The target is an MmcQ family protein from the Terrabacteria group.

Target sequence: MSTIEDTVFARKRFLIGNLEPFGFVKGETCYTLTSDFMDGEFEAVLSVYDDGSYSGMVIDKMNDEEYAPLRFESFKGSYVSSVRSAYTEFLEWVAKGCCVDVLFASDQANRLTDHIFMQYEIKPDFPFGQSQYQNYGTFRHAENGKWFALVMNVKWHALLKNGCEDTIDIVNLKIKPNMSLSLCSNVGIYPAYHMNHKNWISVVLDDTLNDNEVFHLLEDSYSLTR

Starting nanobody, numbered sequentially along its chain: DVQLVESGGGLVQAGGSLRLSCAASGFTFSWYDMYWGRQAPGKGREWVSDIDPVGIDTYYASSVKGRFTISRDNAKNTLYLQMNNLKPEDTALYYCVKLDLDDGTQPSYVWGQGTQVTVSS

Here is the predicted structure of the unmutated complex.
């Protein structure tokens, strides 16, 4: 299950050199920023590690314990919602000062994006209007506008019966007719999300397939959509 | 040919409930997201709700969240919208919509003819 921190930082990458100037204190294992909010009732503690990973905590200052209701969606009162909103604002403030934006959540999706630009000089566009699809990127042929790759962030249960609620980046790629069964027998390749299963597959972008395998499938899709 | 045929609209008092249905044909229904949209008198078309192909992920406009429930029955090729606690501002022509991404140069939306919902105060 995605945390509030994961939601805010999904498409951000920390610039380590910005942390201390912003106010983080360097410790032995990580950089830590502490900030009070809601008139000092709560304390946010955000740790950022050298590899760019992070962890956060909200402490209720009346009892010096973690404010557990923050982490459970079943707690829906207006007060808990206010704490979540204030904590989210703190994290967004940190992101503005300490992060760079990336196009996609997964590193493999961003490497695929770089490969497409290096190979074809094509940048993605984001043609969807609904808020849940705004980060879906399409890569199109310059001459006819047909897309050959669609990068989407989806939940695992979109790809697998009984899949979990955790999200994953995928790329939809066109395939030769009747290759779906063969390709989908590979771990990391699934019947396409949102598209017909005869001509399209979804490839997870979590390094299950290495970059060369993904790039080969991309090149096939590029040729099939001309 | 893709066909989307809505039904279940009508006149209802505020606070009441209606259940809309959409019979889908001409495509493999279970492969695609499905949507409800609406158009109030004198206004543009508005997204209301959508549901993923297997019926697990559902999404709602803020104006209807908690009152409307989208669902689908893939065995019957039918999309549903359960509308509870209806308000006069829900008065609109309600449409079933299919998104098609297969071979396009842009997202393609196919709209049904609509079913009228009128909520009296």

Nothing here was measured: structures and outcomes alike are computed predictions.

## Trial 1: Positions 53 and 105

The binder's Pro53 grazes target Tyr193, while its Thr105 rests on target Gly145 and Lys146 and makes a backbone hydrogen bond to Arg140. What happens with tyrosine in place of Pro53 and tryptophan in place of Thr105?

Predicted binding is weaker than for the reference, meaning the best design so far, here the starting nanobody. No reliable pose emerges. Either large ring might be hard to accommodate.

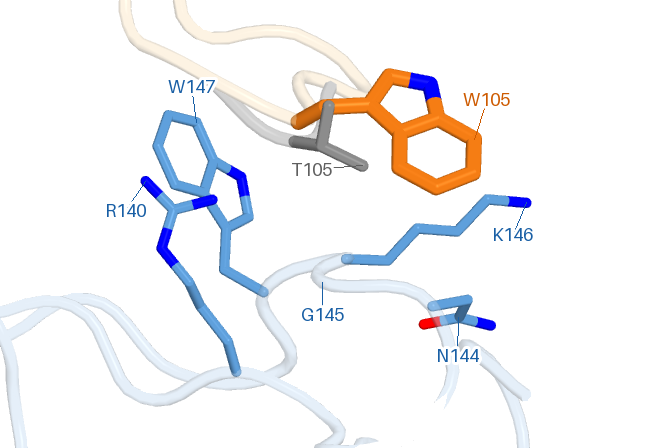
Tryptophan (orange) in place of Thr105 (gray), with target residues including Arg140, Gly145 and Lys146 in blue. Each close-up shows one of several predicted models, with close polar atoms joined by dashes; the text counts only contacts that most of the models share.

## Trial 2: Positions 104 and 106

In the binder's CDR3 loop, Gly104 brushes target Lys146 and Trp147, and Gln106 brushes target Arg140 and Trp147. How do leucine in place of Gly104 and methionine in place of Gln106 fare?

The pair underperforms in silico. The complex is too uncertain to show which hydrophobic addition is responsible.

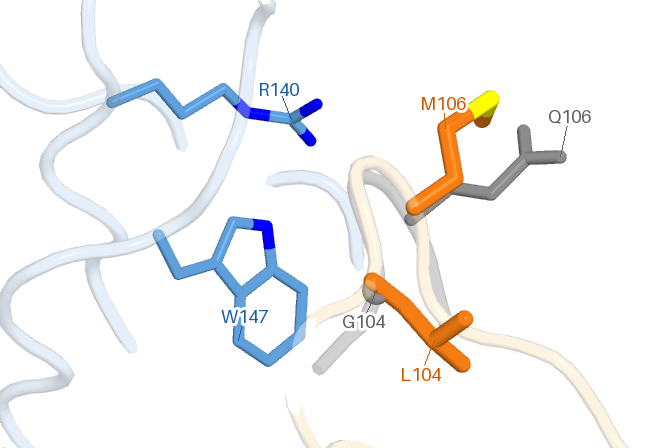
Leucine in place of Gly104 and methionine in place of Gln106, with target Arg140 and Trp147.

## Trial 3: Position 104

What about isoleucine alone in place of Gly104, which skims target Lys146 and Trp147?

Predicted binding is far weaker, with no dependable pose. The loop may need glycine's small size or backbone freedom, neither of which isoleucine offers.

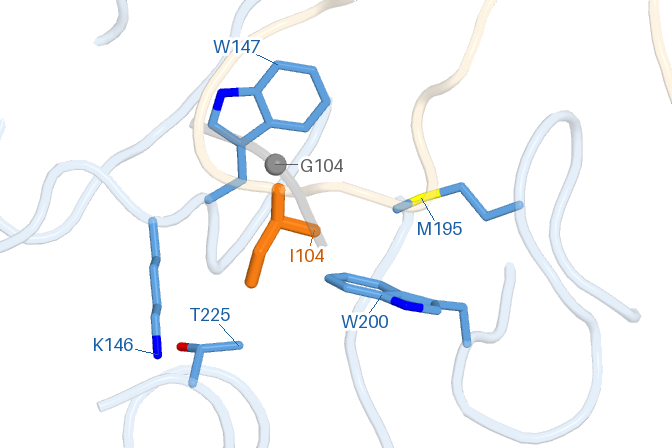
Isoleucine in place of Gly104, with target Lys146, Trp147 and Trp200.

## Trial 4: Position 32

Tyr32, in CDR1, only just reaches target His194 and Asn196. What does phenylalanine in place of Tyr32 do?

The two designs are about level by the score, and the reference stays. Phenylalanine lies against target His194, with some contacts rearranged elsewhere. The tyrosine hydroxyl appears dispensable.

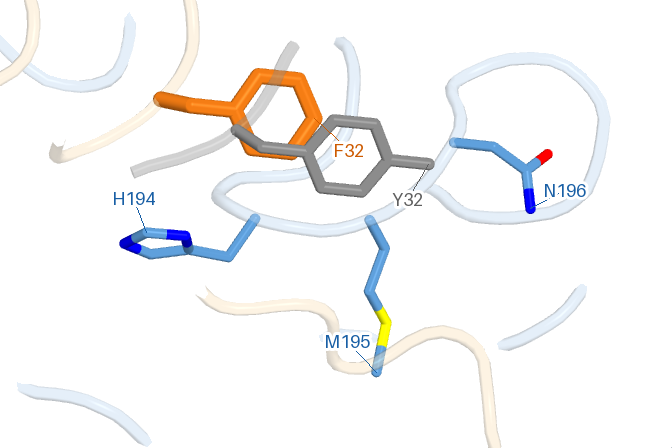
Phenylalanine in place of Tyr32, with target His194, Met195 and Asn196.

## Trial 5: Position 33

Asp33, in CDR1, sits against target His194 and hydrogen-bonds to both it and Tyr133. What follows from proline in place of Asp33?

Predicted binding is stronger, and Pro33 enters the reference. Proline keeps the packing against His194 without either hydrogen bond, while binder Asp50 takes over from Tyr35 in bonding to target Tyr133. Its ring may stiffen the loop and avoid the cost of stripping water from a charged group.

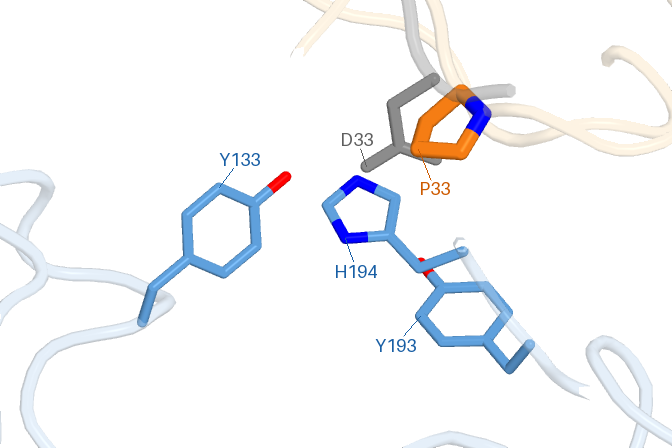
Proline in place of Asp33, with target Tyr133, Tyr193 and His194.

## Trial 6: Position 107

Pro107, in CDR3, nestles against target Pro127, Phe128 and Trp147. How does tyrosine in place of Pro107 compare?

It is inferior by the score. Tyrosine retains only Phe128, and although binder Gly104 gains a backbone hydrogen bond with target Trp147, binder Asp103 loses its salt bridge to target Lys174. Compact proline probably both fits this hydrophobic patch and holds the loop in shape.

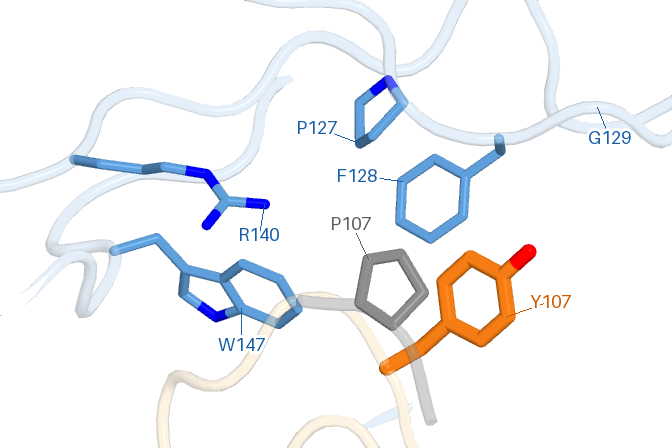
Tyrosine in place of Pro107, with target Pro127, Phe128 and Trp147.

## Trial 7: Position 53

Pro53, in CDR2, now leans on target Tyr193. What is the effect of glutamate in place of Pro53?

This design outperforms the reference in silico and replaces it. Glutamate lies along target Tyr193 and His194, hydrogen-bonding to the histidine's backbone and side chain. Those bonds seem to outweigh some packing lost by binder Tyr32, Tyr35 and Leu101.

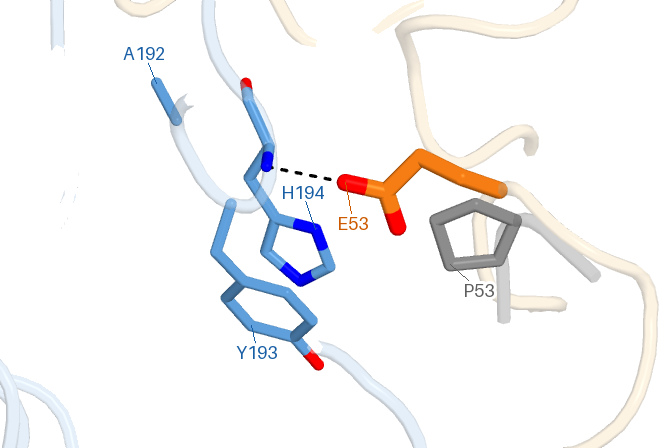
Glutamate in place of Pro53, with target Ala192, Tyr193 and His194.

## Trial 8: Positions 33 and 102

Binder Pro33 touches target His194, while Asp102, in CDR3, sits against target Asn196 and hydrogen-bonds to its backbone. What comes of alanine in place of Pro33 with tryptophan in place of Asp102?

Predicted binding is much weaker, and the binder cannot be placed with confidence. Losing either the rigid ring or the small hydrogen-bond acceptor could matter, but this trial cannot separate them.

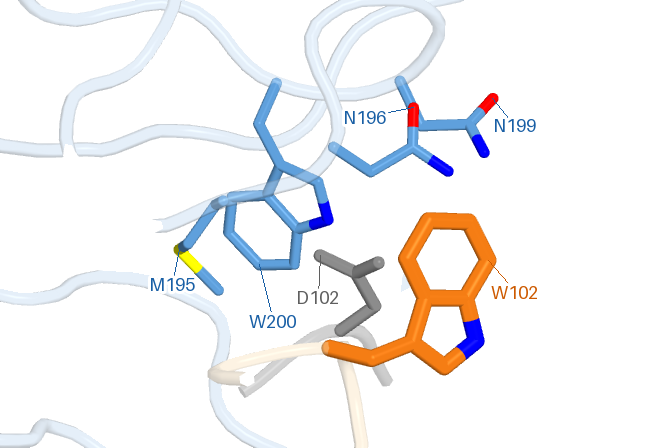
Tryptophan in place of Asp102, with target Met195, Asn196 and Trp200.

## Trial 9: Position 102

With Pro33 retained, what does leucine do in place of Asp102, the partner of target Asn196?

The design is far inferior by the score and yields no trustworthy pose. Leucine branches like aspartate, but its side chain cannot accept a hydrogen bond, which suggests that this site needs polarity.

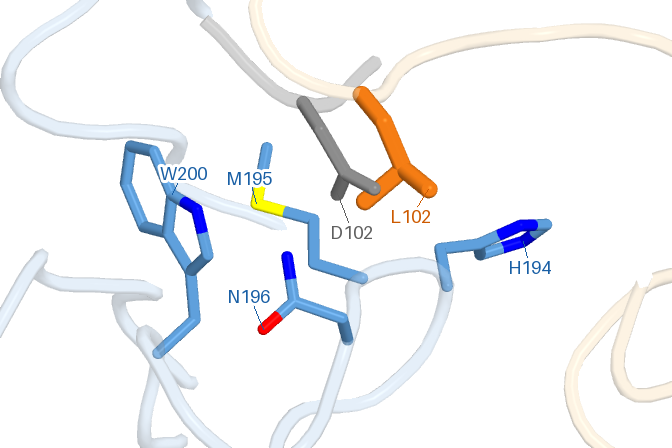
Leucine in place of Asp102, with target Met195, Asn196 and Trp200.

## Trial 10: Position 32

Binder Tyr32 now lies against target Met195 and Asn196. How does histidine in place of Tyr32 fare?

It underperforms by a wide margin in silico. Histidine contacts target His194 instead. Despite some gains elsewhere, binder Trp31 loses its packing against target Asn196 and Lys198 and its hydrogen bond to His197. Since phenylalanine was tolerated earlier, a larger, less polar ring may help keep Trp31 seated.

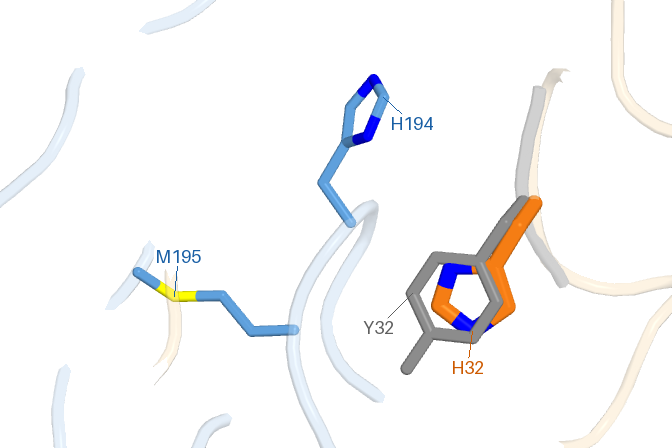
Histidine in place of Tyr32, with target His194 and Met195 and the old binder overlaid on the new pose.

## Trial 11: Positions 33 and 102

Binder Pro33 meets target His194, and binder Asp102 bonds to the backbone of target Asn196. What results from aspartate in place of Pro33 and glutamate in place of Asp102?

Predicted binding is far weaker. Asp33 hydrogen-bonds to target Tyr193 and His194, and Glu102 keeps the backbone bond while reaching target Met195, but binder Trp31 and Tyr32 slip off target Lys198 and Asn196, respectively. Undoing the proline probably contributes, given trial 5; the longer acid's share is unknown.

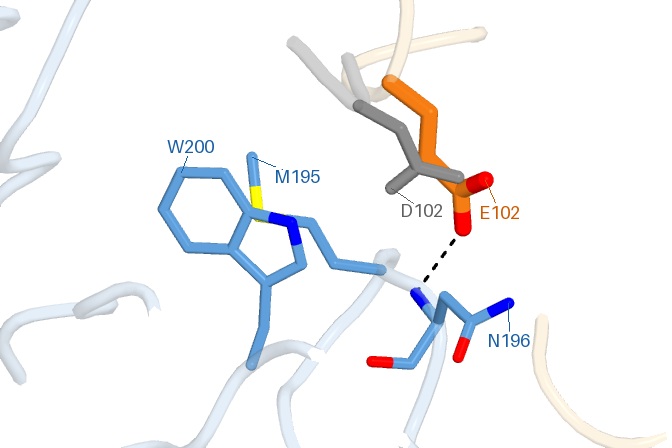
Glutamate in place of Asp102, with target Met195, Asn196 and Trp200.

## Trial 12: Positions 104 and 105

Binder Gly104 lightly contacts target Gly145, Lys146 and Trp147; binder Thr105 rests on the first two and bonds through its backbone to target Arg140. What about threonine in place of Gly104 with tryptophan in place of Thr105?

The combination is inferior by the score. Thr104 presses against target Lys146, Trp147 and Trp200 and adds a backbone hydrogen bond with Trp147. Trp105 keeps the Arg140 and Lys146 contacts but loses Gly145. These contacts do not explain the decline, though it fits a preference for glycine at 104.

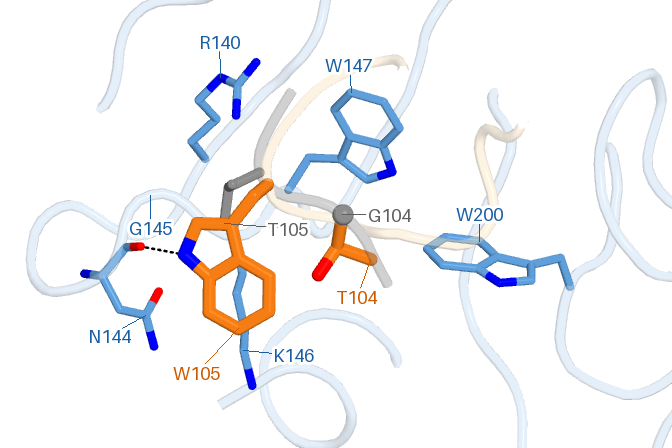
Threonine in place of Gly104 and tryptophan in place of Thr105, with target Arg140, Lys146, Trp147 and Trp200.

## Trial 13: Position 31

Trp31, in CDR1, spans target Asn196, His197 and Lys198 and hydrogen-bonds to His197. What does valine in place of Trp31 change?

Predicted binding is much weaker. Valine reaches only His197, without the hydrogen bond, and binder Asp50 loses its bond to target Tyr133. This loop apparently calls for tryptophan's broad surface, and perhaps its ring NH.

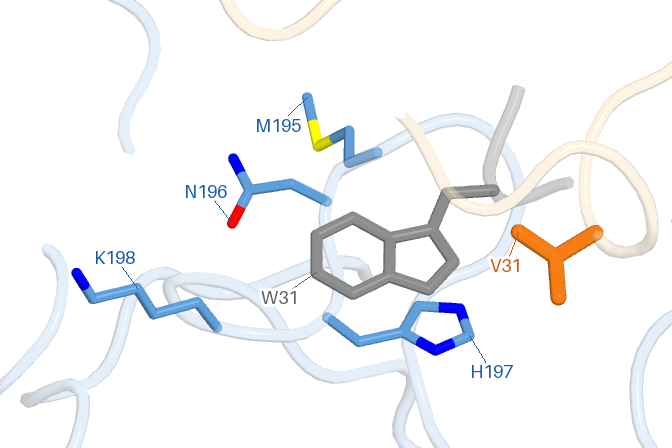
Valine in place of Trp31, with target Asn196, His197 and Lys198.

## Trial 14: Position 33

How does the binder respond to threonine in place of Pro33, which rests against target His194?

It underperforms in silico. Threonine touches and hydrogen-bonds to His194, but binder Glu53 loses its packing and side-chain bond there, and the salt bridge from binder Asp103 to target Lys174 disappears. As with aspartate, an added hydrogen bond seems a poor trade for proline's rigid, nonpolar ring.

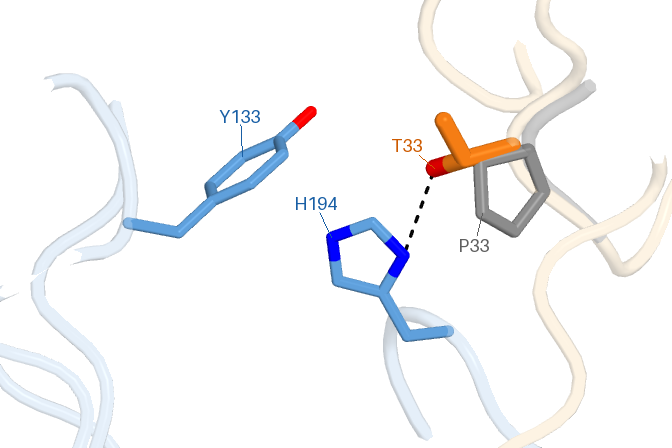
Threonine in place of Pro33, with target Tyr133 and His194.

## Trial 15: Positions 52 and 56

In CDR2, Asp52 has no consistent target contact, and Ile56 touches target His157. What happens with isoleucine in place of Asp52 and leucine in place of Ile56?

The pair is superior by the score, and both substitutions are kept. Ile52 settles against target Ala158 and Leu56 maintains the His157 contact, while binder Trp47 loses contact with target Gln132. Exchanging an idle charge for hydrophobic contact with this helix is a plausible reason, but neither substitution is tested alone.

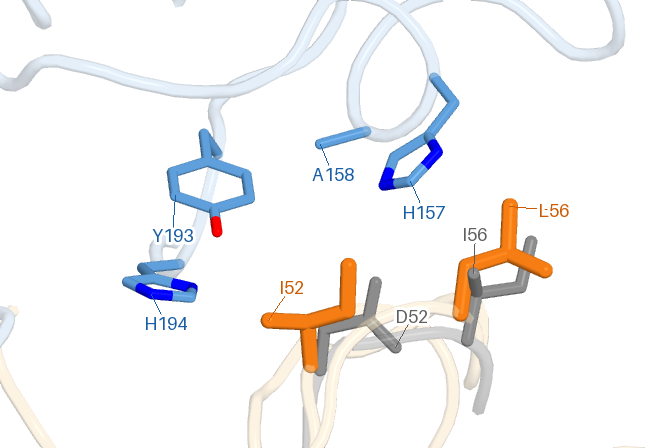
Isoleucine in place of Asp52 and leucine in place of Ile56, with target His157 and Ala158.

## What this target wants

The best design carries Pro33, Ile52, Glu53 and Leu56. Its predicted binding is far stronger than the starting nanobody's, with moderate confidence in the modelled interface.

Final sequence: DVQLVESGGGLVQAGGSLRLSCAASGFTFSWYPMYWGRQAPGKGREWVSDIIEVGLDTYYASSVKGRFTISRDNAKNTLYLQMNNLKPEDTALYYCVKLDLDDGTQPSYVWGQGTQVTVSS

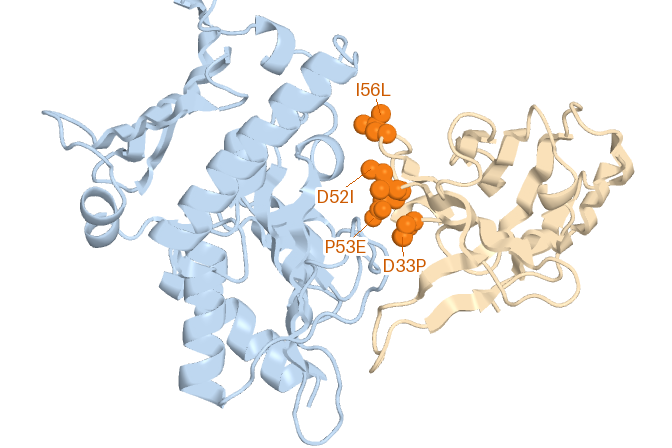
The final complex, with the target pale blue, the binder pale orange and the substituted side chains as orange spheres.

The predictions favor a binder that grips the target loop from Tyr193 to Lys198, using broad tryptophan at binder position 31, tyrosine or phenylalanine at 32, rigid proline at 33, and hydrogen-bonding acids: glutamate at 53 and aspartate at 102.

In CDR3 they favor glycine at 104 and proline at 107, which joins Leu101 against target Phe128 and Trp147. Aliphatic side chains at 52 and 56, taken together, suit target Ala158 and His157. Binder Asp57 and Asp103 form salt bridges to target Lys155 and Lys174, though neither is varied.

The predictions disfavor shrinking Trp31, histidine at 32, aspartate or threonine at 33, a hydrophobic residue at 102, and added bulk at 104 or 107. Extra contacts alone do not ensure stronger predicted binding, especially when they displace existing ones.